The target was the ribosome assembly RNA-binding protein YhbY from Erysipelothrix sp.

Target sequence: MILNNQQKKFLKSLGHELRAVVMVGKDGVNPALILNLKQALNAHELVKVSMLNTSPITVNEAAIELASETKSEVVSKVGRVIVLYKQSEKKLIQLPK

Starting minibinder sequence: SSEEDEAEISSLMDRLQNLKVEAEERNVDVDRAESYIERAEALVEKYIYHPEEGESSKELISILKFIEKKLKSILQ

A model of the two together, with the target as the first chain:
Amino acid sequence: MILNNQQKKFLKSLGHELRAVVMVGKDGVNPALILNLKQALNAHELVKVSMLNTSPITVNEAAIELASETKSEVVSKVGRVIVLYKQSEKKLIQLPK
Amino acid sequence: SSEEDEAEISSLMDRLQNLKVEAEERNVDVDRAESYIERAEALVEKYIYHPEEGESSKELISILKFIEKKLKSILQ
Repeated sequence: MILNNQQKKFLKSLGHELRAVVMVGKDGVNPALILNLKQALNAHELVKVSMLNTSPITVNEAAIELASETKSEVVSKVGRVIVLYKQSEKKLIQLPK
Repeated sequence: SSEEDEAEISSLMDRLQNLKVEAEERNVDVDRAESYIERAEALVEKYIYHPEEGESSKELISILKFIEKKLKSILQ
């Protein structure tokens, strides 16, 4: 799914209020984490991921891997926090045009 | 220099396309490979057309190398 700039700005603003529900730690990005992230994206569409200091990969690498493995979009990448978006069949979040 | 980095980006993208073709030919995790390739293409497009908004050339090279490593791992 391709997001325009207005949609990204809208999702960034929503994501600012989220708490991280997925953590990337010493085991990095792994299949269990990807499964958990897919489930969170399906349930909420917009998910905040936090990189712990023990992570063996950079925030840039994690953003690429997480988005690619879940077919989601990186909406925000600030410091050690990544916000991902994937529209579900429920369309819980209404994107501006 | 910027020209050297852009040549390296072009070389990396050629290698990524070859890995995508290999995944398709072997029918190995094609959906995953396509997802990584689509993201690589979007990052390069942003670098070319919106350089003020995207990653630096050095950062882009690092990301493309990471994607190459992931695709090679998928095909292993």

All structures and effects on binding described here are a model's predictions, presumably reasonable guesses, and none was measured.

The first round made two changes to the starting design, Y36Q and K70R. What they did, basically, was cut predicted binding sharply. Tyr36, on the binder's second helix, had lain across Ile64, Glu65, Ser68 and Glu69 of a target helix and hydrogen bonded to Glu69. Lys70, on the binder's third helix, had rested against target Glu65 and formed a salt bridge with it. The variant could not be placed reliably on the target. Trading a broad ring for a flexible amide looks more disruptive than trading one positive charge for another, but this round could not separate the two. The starting design remained the template for further changes.

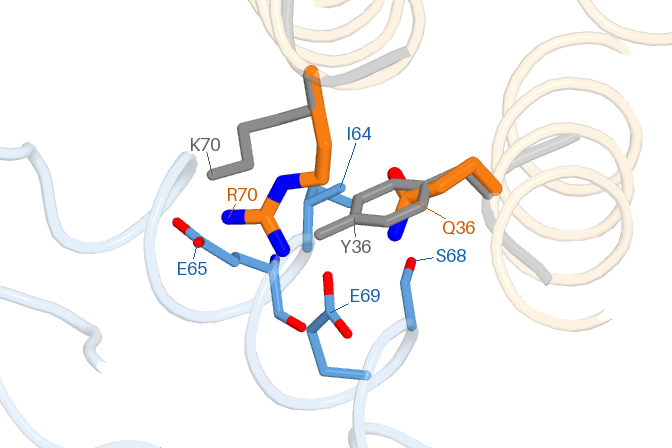
Y36Q and K70R laid onto the earlier design's pose, with old side chains in gray, new ones in orange, and target Ile64, Glu65, Ser68 and Glu69 in blue. Here and below, any dashes link polar atoms that lie close in one sampled model; a bond that most other predictions lack is treated as absent in the text.

Round two tried Y36R alone. With this change in place, the binder was predicted to hold the target far more loosely, and again no dependable binding mode emerged. Arginine might seem a natural partner for target Glu65 and Glu69, but it lacks the rigid ring that Tyr36 had laid against the helix. I infer that the site needed that shape more than it needed a complementary charge.

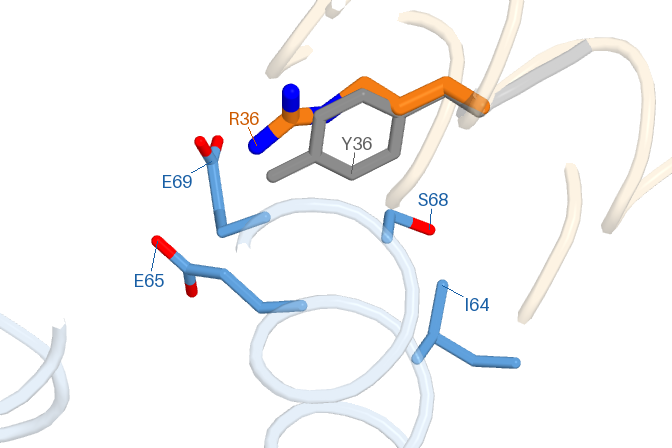
Y36R laid onto the earlier design's pose, beside target Ile64, Glu65, Ser68 and Glu69.

When R39K was considered in round three, binding was expected to increase relative to the template. Arg39, one turn along the binder helix from Tyr36, had leaned on target Ile64 and Ala67 and hydrogen bonded to the backbone of Ser72. Lysine kept that bond and the Ala67 contact, exchanged Ile64 for Ser68, and added a salt bridge to Glu73 on a target strand. Binder Leu43 also came to rest against Ile64. The compact amino group probably suited the spot because it could serve both the backbone and the carboxylate. This variant became the template.

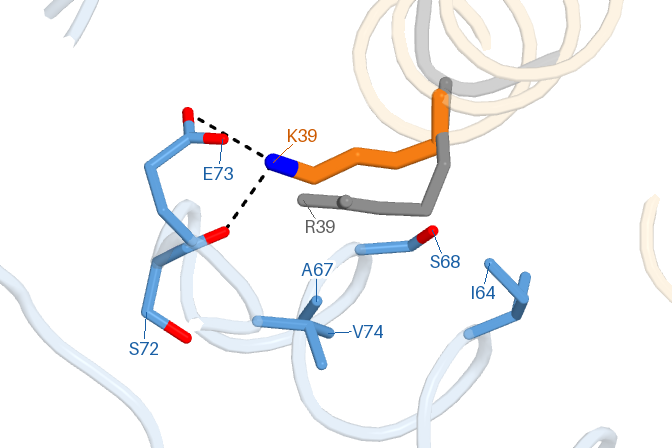
R39K with target Ile64, Ala67, Ser68, Ser72, Glu73 and Val74.

Round four combined V28I and I67T, and their basic effect was to boost predicted binding. Position 28, in a binder loop, had no lasting contact with the target as either valine or isoleucine. On the third helix, Ile67 had sat against target Ile64, which the smaller threonine only grazed. Meanwhile binder Lys39 and Phe66 gained contact with Ile64, and Leu43 lost it. Less bulk at position 67 may have let its neighbours settle around Ile64, although this round alone could not credit either change. Both were carried forward in the new template.

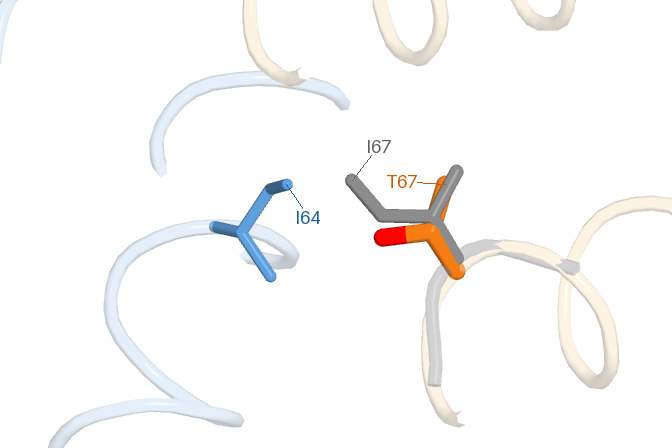
I67T beside target Ile64.

Round five tested G54A, and the resulting binder was predicted to bind more loosely. Neither residue at this binder loop position touched the target consistently, so the contacts offered no explanation. Glycine allows backbone angles that alanine disfavors, which might matter next to binder Glu55, the salt-bridge partner of target Lys77, but that is conjecture. Gly54 stayed.

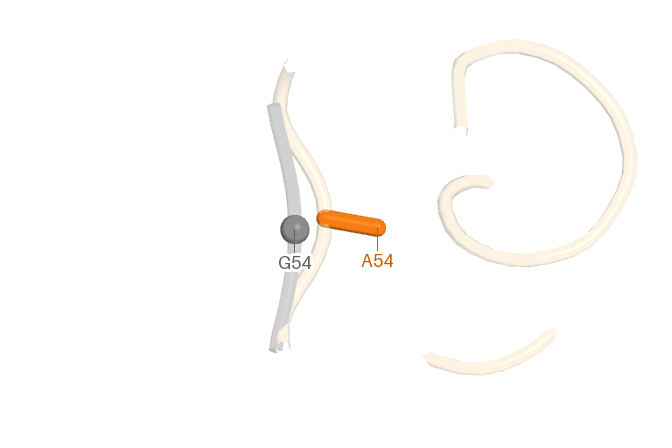
G54A, with no target residue close enough to be drawn.

With R32F and K39F together in round six, binding was expected to fall far below that of the template. Binder Arg32 had formed a salt bridge with target Glu69, while Lys39 had linked to Glu73 and the Ser72 backbone. Phenylalanine can make none of these bonds, and the model found no convincing arrangement for the complex. Removing positive charges that faced acidic residues was a likely cause, though the share of each change was unknown. Neither was kept.

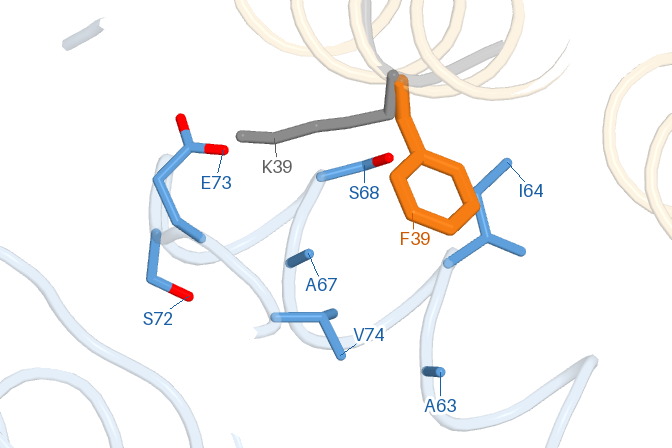
K39F laid onto the earlier design's pose, among target Ala63, Ile64, Ala67, Ser68, Ser72, Glu73 and Val74.

What Y36F did in round seven, basically, was reduce predicted binding by a large margin. The phenylalanine ring still lay against target Glu65, Ser68 and Glu69, just as the tyrosine had, but without a hydroxyl it lost the hydrogen bond to Glu69. This was an informative comparison, because the two residues differ by a single oxygen. Taken with Y36R, it suggested that the binder needed both a ring and a hydrogen-bond donor here, so Tyr36 was retained.

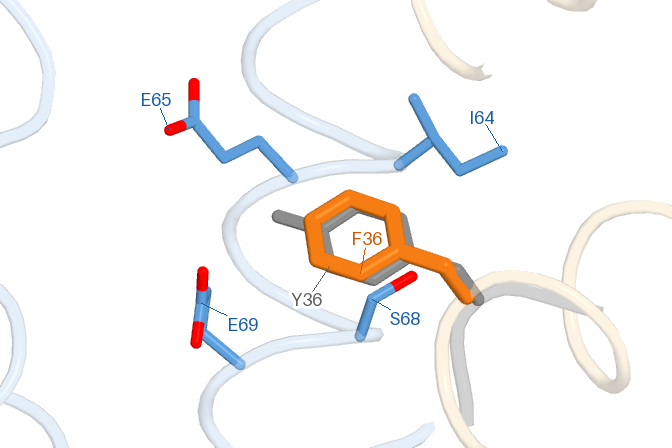
Y36F against target Ile64, Glu65, Ser68 and Glu69.

Once K39L was introduced in round eight, the modelled binder held the target much more weakly. Leucine kept the contact with target Ile64 but gave up Ala67 and Ser68, along with the hydrogen bond to Ser72 and the salt bridge to Glu73. Binder Tyr36 picked up Ile64, while Phe66 let go of it. Position 39 apparently called for a long side chain that could pass over the hydrophobic patch and deliver a positive tip beyond it. Leucine offered only the hydrophobic part and was not carried forward.

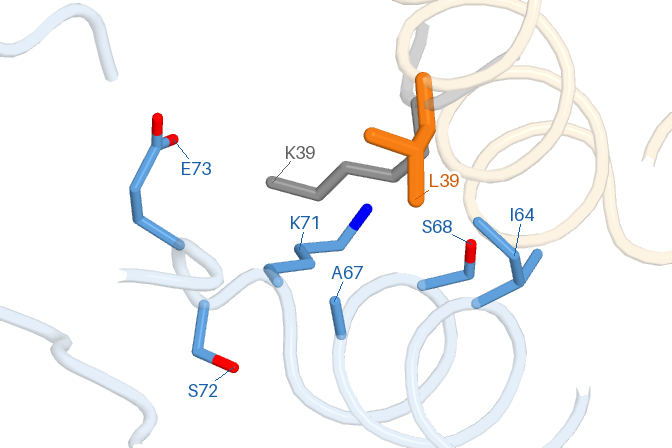
K39L with target Ile64, Ala67, Ser68, Lys71, Ser72 and Glu73.

In round nine, E55Q was expected to lower binding steeply relative to the template. Glu55, in the loop before the binder's third helix, had paired with Lys77 on a target strand. Glutamine, nearly the same size but neutral, lost that salt bridge and hydrogen bonded to target Asn60 instead. The new bond seemed a poor substitute for the charge pair, and the template kept its glutamate.

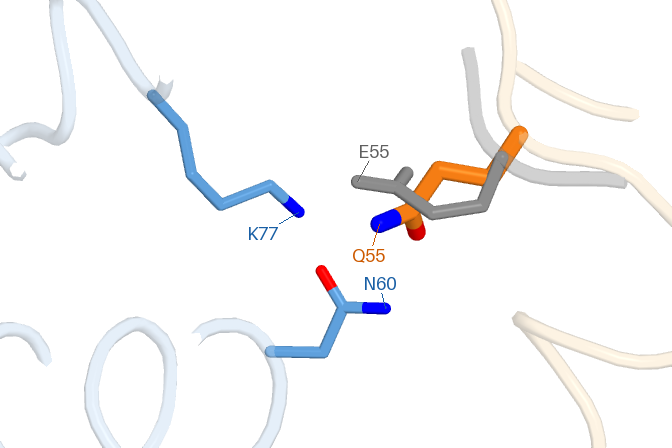
E55Q with target Asn60 and Lys77.

Round ten brought E59N, which in essence caused a large drop in predicted binding. At this position on the binder's third helix, glutamate and asparagine alike only brushed target Asn60. The new feature lay elsewhere, where binder Lys46 came close to target Lys8. Repulsion between those lysines, with one less negative charge on the binder, may have contributed, but the local contacts did not account for so large an effect. The change was dropped.

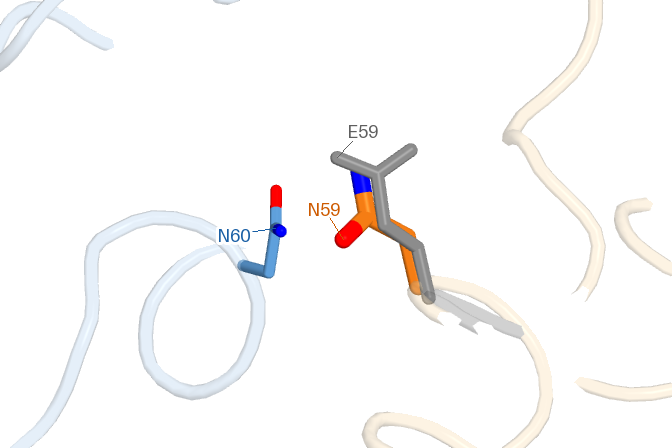
E59N near target Asn60.

With D31E in place for round eleven, the binder was predicted to bind about as before. Asp31, on the binder's second helix, had formed a salt bridge with target Lys71 in the starting design but hardly reached it in the template. The longer glutamate lay against Lys71 and made the bridge. A charge pair with a flexible loop residue may be worth little once the cost of ordering both side chains is paid. The template was left as it was.

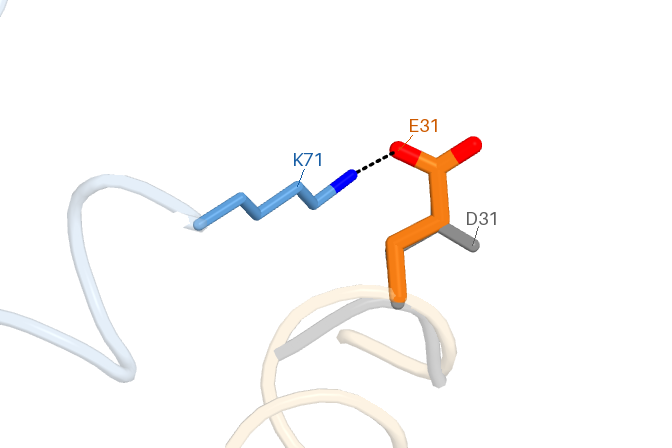
D31E beside target Lys71.

When Y36R was paired with E55A in round twelve, binding was expected to decrease greatly against the template. The binder lost both the tyrosine that bonded to target Glu69 and the glutamate that paired with Lys77, and its position on the target became uncertain. Y36R alone had already been costly, as had neutralizing Glu55 with glutamine, so either change might have been enough. Both were discarded.

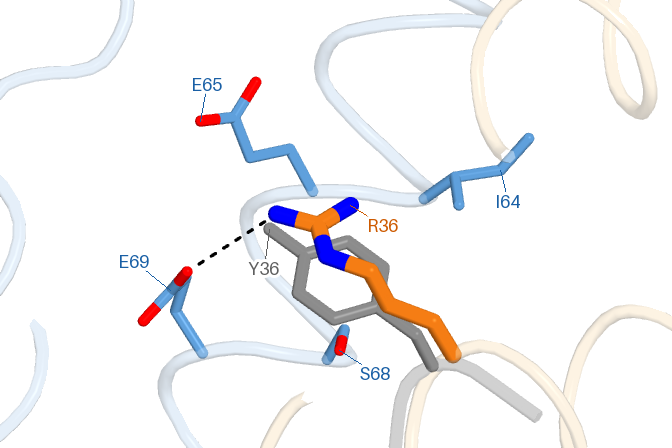
Y36R with target Ile64, Glu65, Ser68 and Glu69.

What Q17R did in round thirteen was raise predicted binding substantially. Position 17 lay on the binder's first helix, and neither glutamine nor arginine there kept any contact with the target, so the contacts did not explain the gain. The added positive charge might have favored the acidic face of the target from a distance, or arginine might have steadied the binder's own fold. The variant became the template.

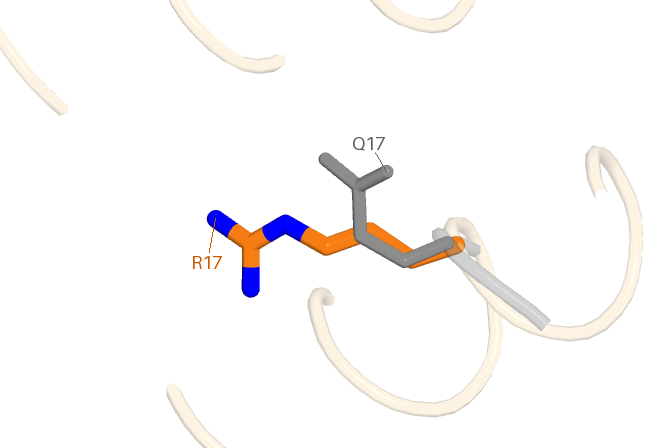
Q17R, with no target residue near enough to be shown.

Once I63Y was made in round fourteen, the binder was predicted to bind far less tightly. Ile63, on the binder's third helix, had fitted against target Asn60 and Ile64. With tyrosine there, the model could not settle on a trustworthy complex. The longer, polar-tipped ring was probably too bulky for a space that suited a compact aliphatic group, and Ile63 stayed.

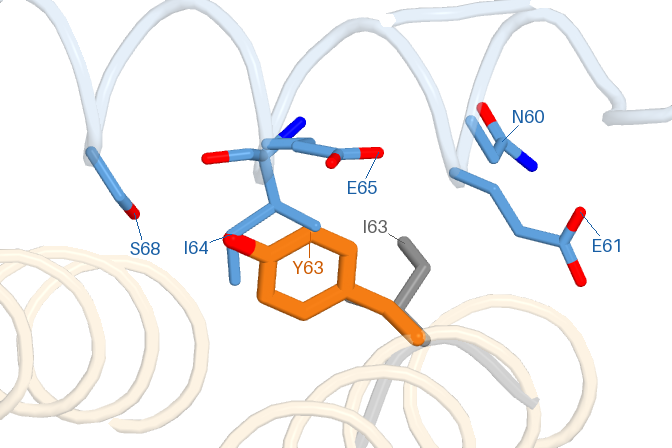
I63Y laid onto the earlier design's pose, near target Asn60, Glu61, Ile64, Glu65 and Ser68.

Round fifteen examined T67I, a return to the starting residue, and binding was expected to decrease relative to the template. Isoleucine restored full contact with target Ile64, which threonine had only skimmed, but binder Tyr36 lost its contact with Glu65. This isolated one half of round four and supported a benefit from Thr67 itself, which was kept. Extra bulk against Ile64 seemed to come at the expense of a more valuable fit nearby.

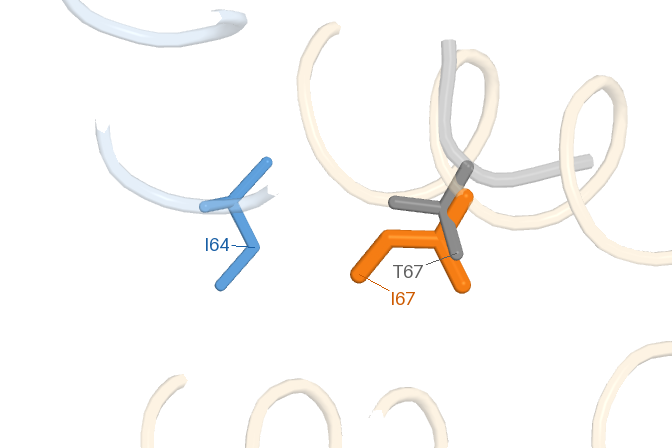
T67I beside target Ile64.

In round sixteen, what F66S did, basically, was weaken predicted binding severely. Phe66, on the binder's third helix, had spread across target Glu61, Ile64 and Glu65. Serine made no persistent contact, and the binder took up a different position on the target. The ring, covering Ile64 and the aliphatic stems of the glutamates, had probably helped to fix the binder's orientation. The change was not kept.

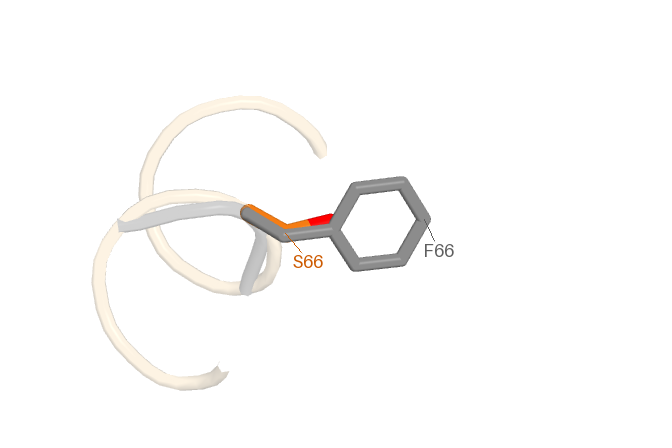
F66S with the old binder laid onto the new pose, and no target residue close enough to be drawn.

The best design overall was the template from round thirteen, carrying Q17R, V28I, R39K and I67T. It was predicted to bind far better than the starting design, with a confidently modelled interface.

Final sequence: SSEEDEAEISSLMDRLRNLKVEAEERNIDVDRAESYIEKAEALVEKYIYHPEEGESSKELISILKFTEKKLKSILQ

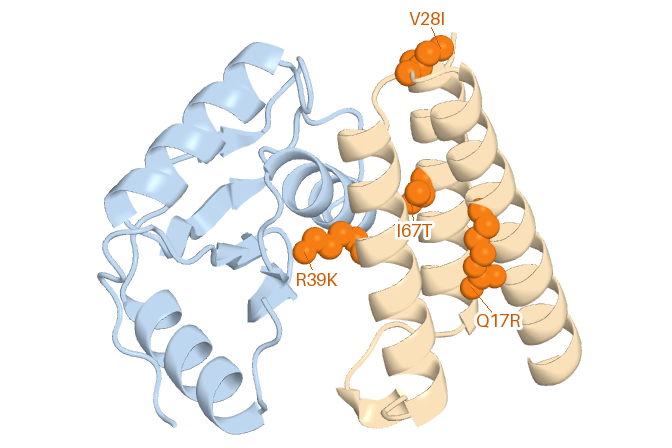
The whole final complex, with the target in pale blue, the binder in pale orange, and side chains that differ from the start as orange spheres.

For this target, the predictions favored a binder that covered the helix from Asn60 to Glu69 and matched the charges around it. On the binder, position 36 needed tyrosine, with its ring on the helix and its hydroxyl on Glu69. Position 39 did best with lysine, reaching the Ser72 backbone and Glu73, and position 55 needed a negative charge for Lys77. Around target Ile64, the preferred set was a compact hydrophobe at 63, a large ring at 66 and the smaller threonine at 67. Binder Arg32, Ser35 and Lys70 engaged Glu69, Ser68 and Glu65 respectively, though none was tested alone, and either acid served at 31, opposite Lys71. Arg17, Gly54 and Glu59 were also favored, for reasons the contacts left unclear. The predictions argued against removing the ring or hydroxyl of Tyr36, putting hydrophobes at 39, neutralizing Glu55 or Glu59, adding bulk at 63 or 67, and shrinking Phe66.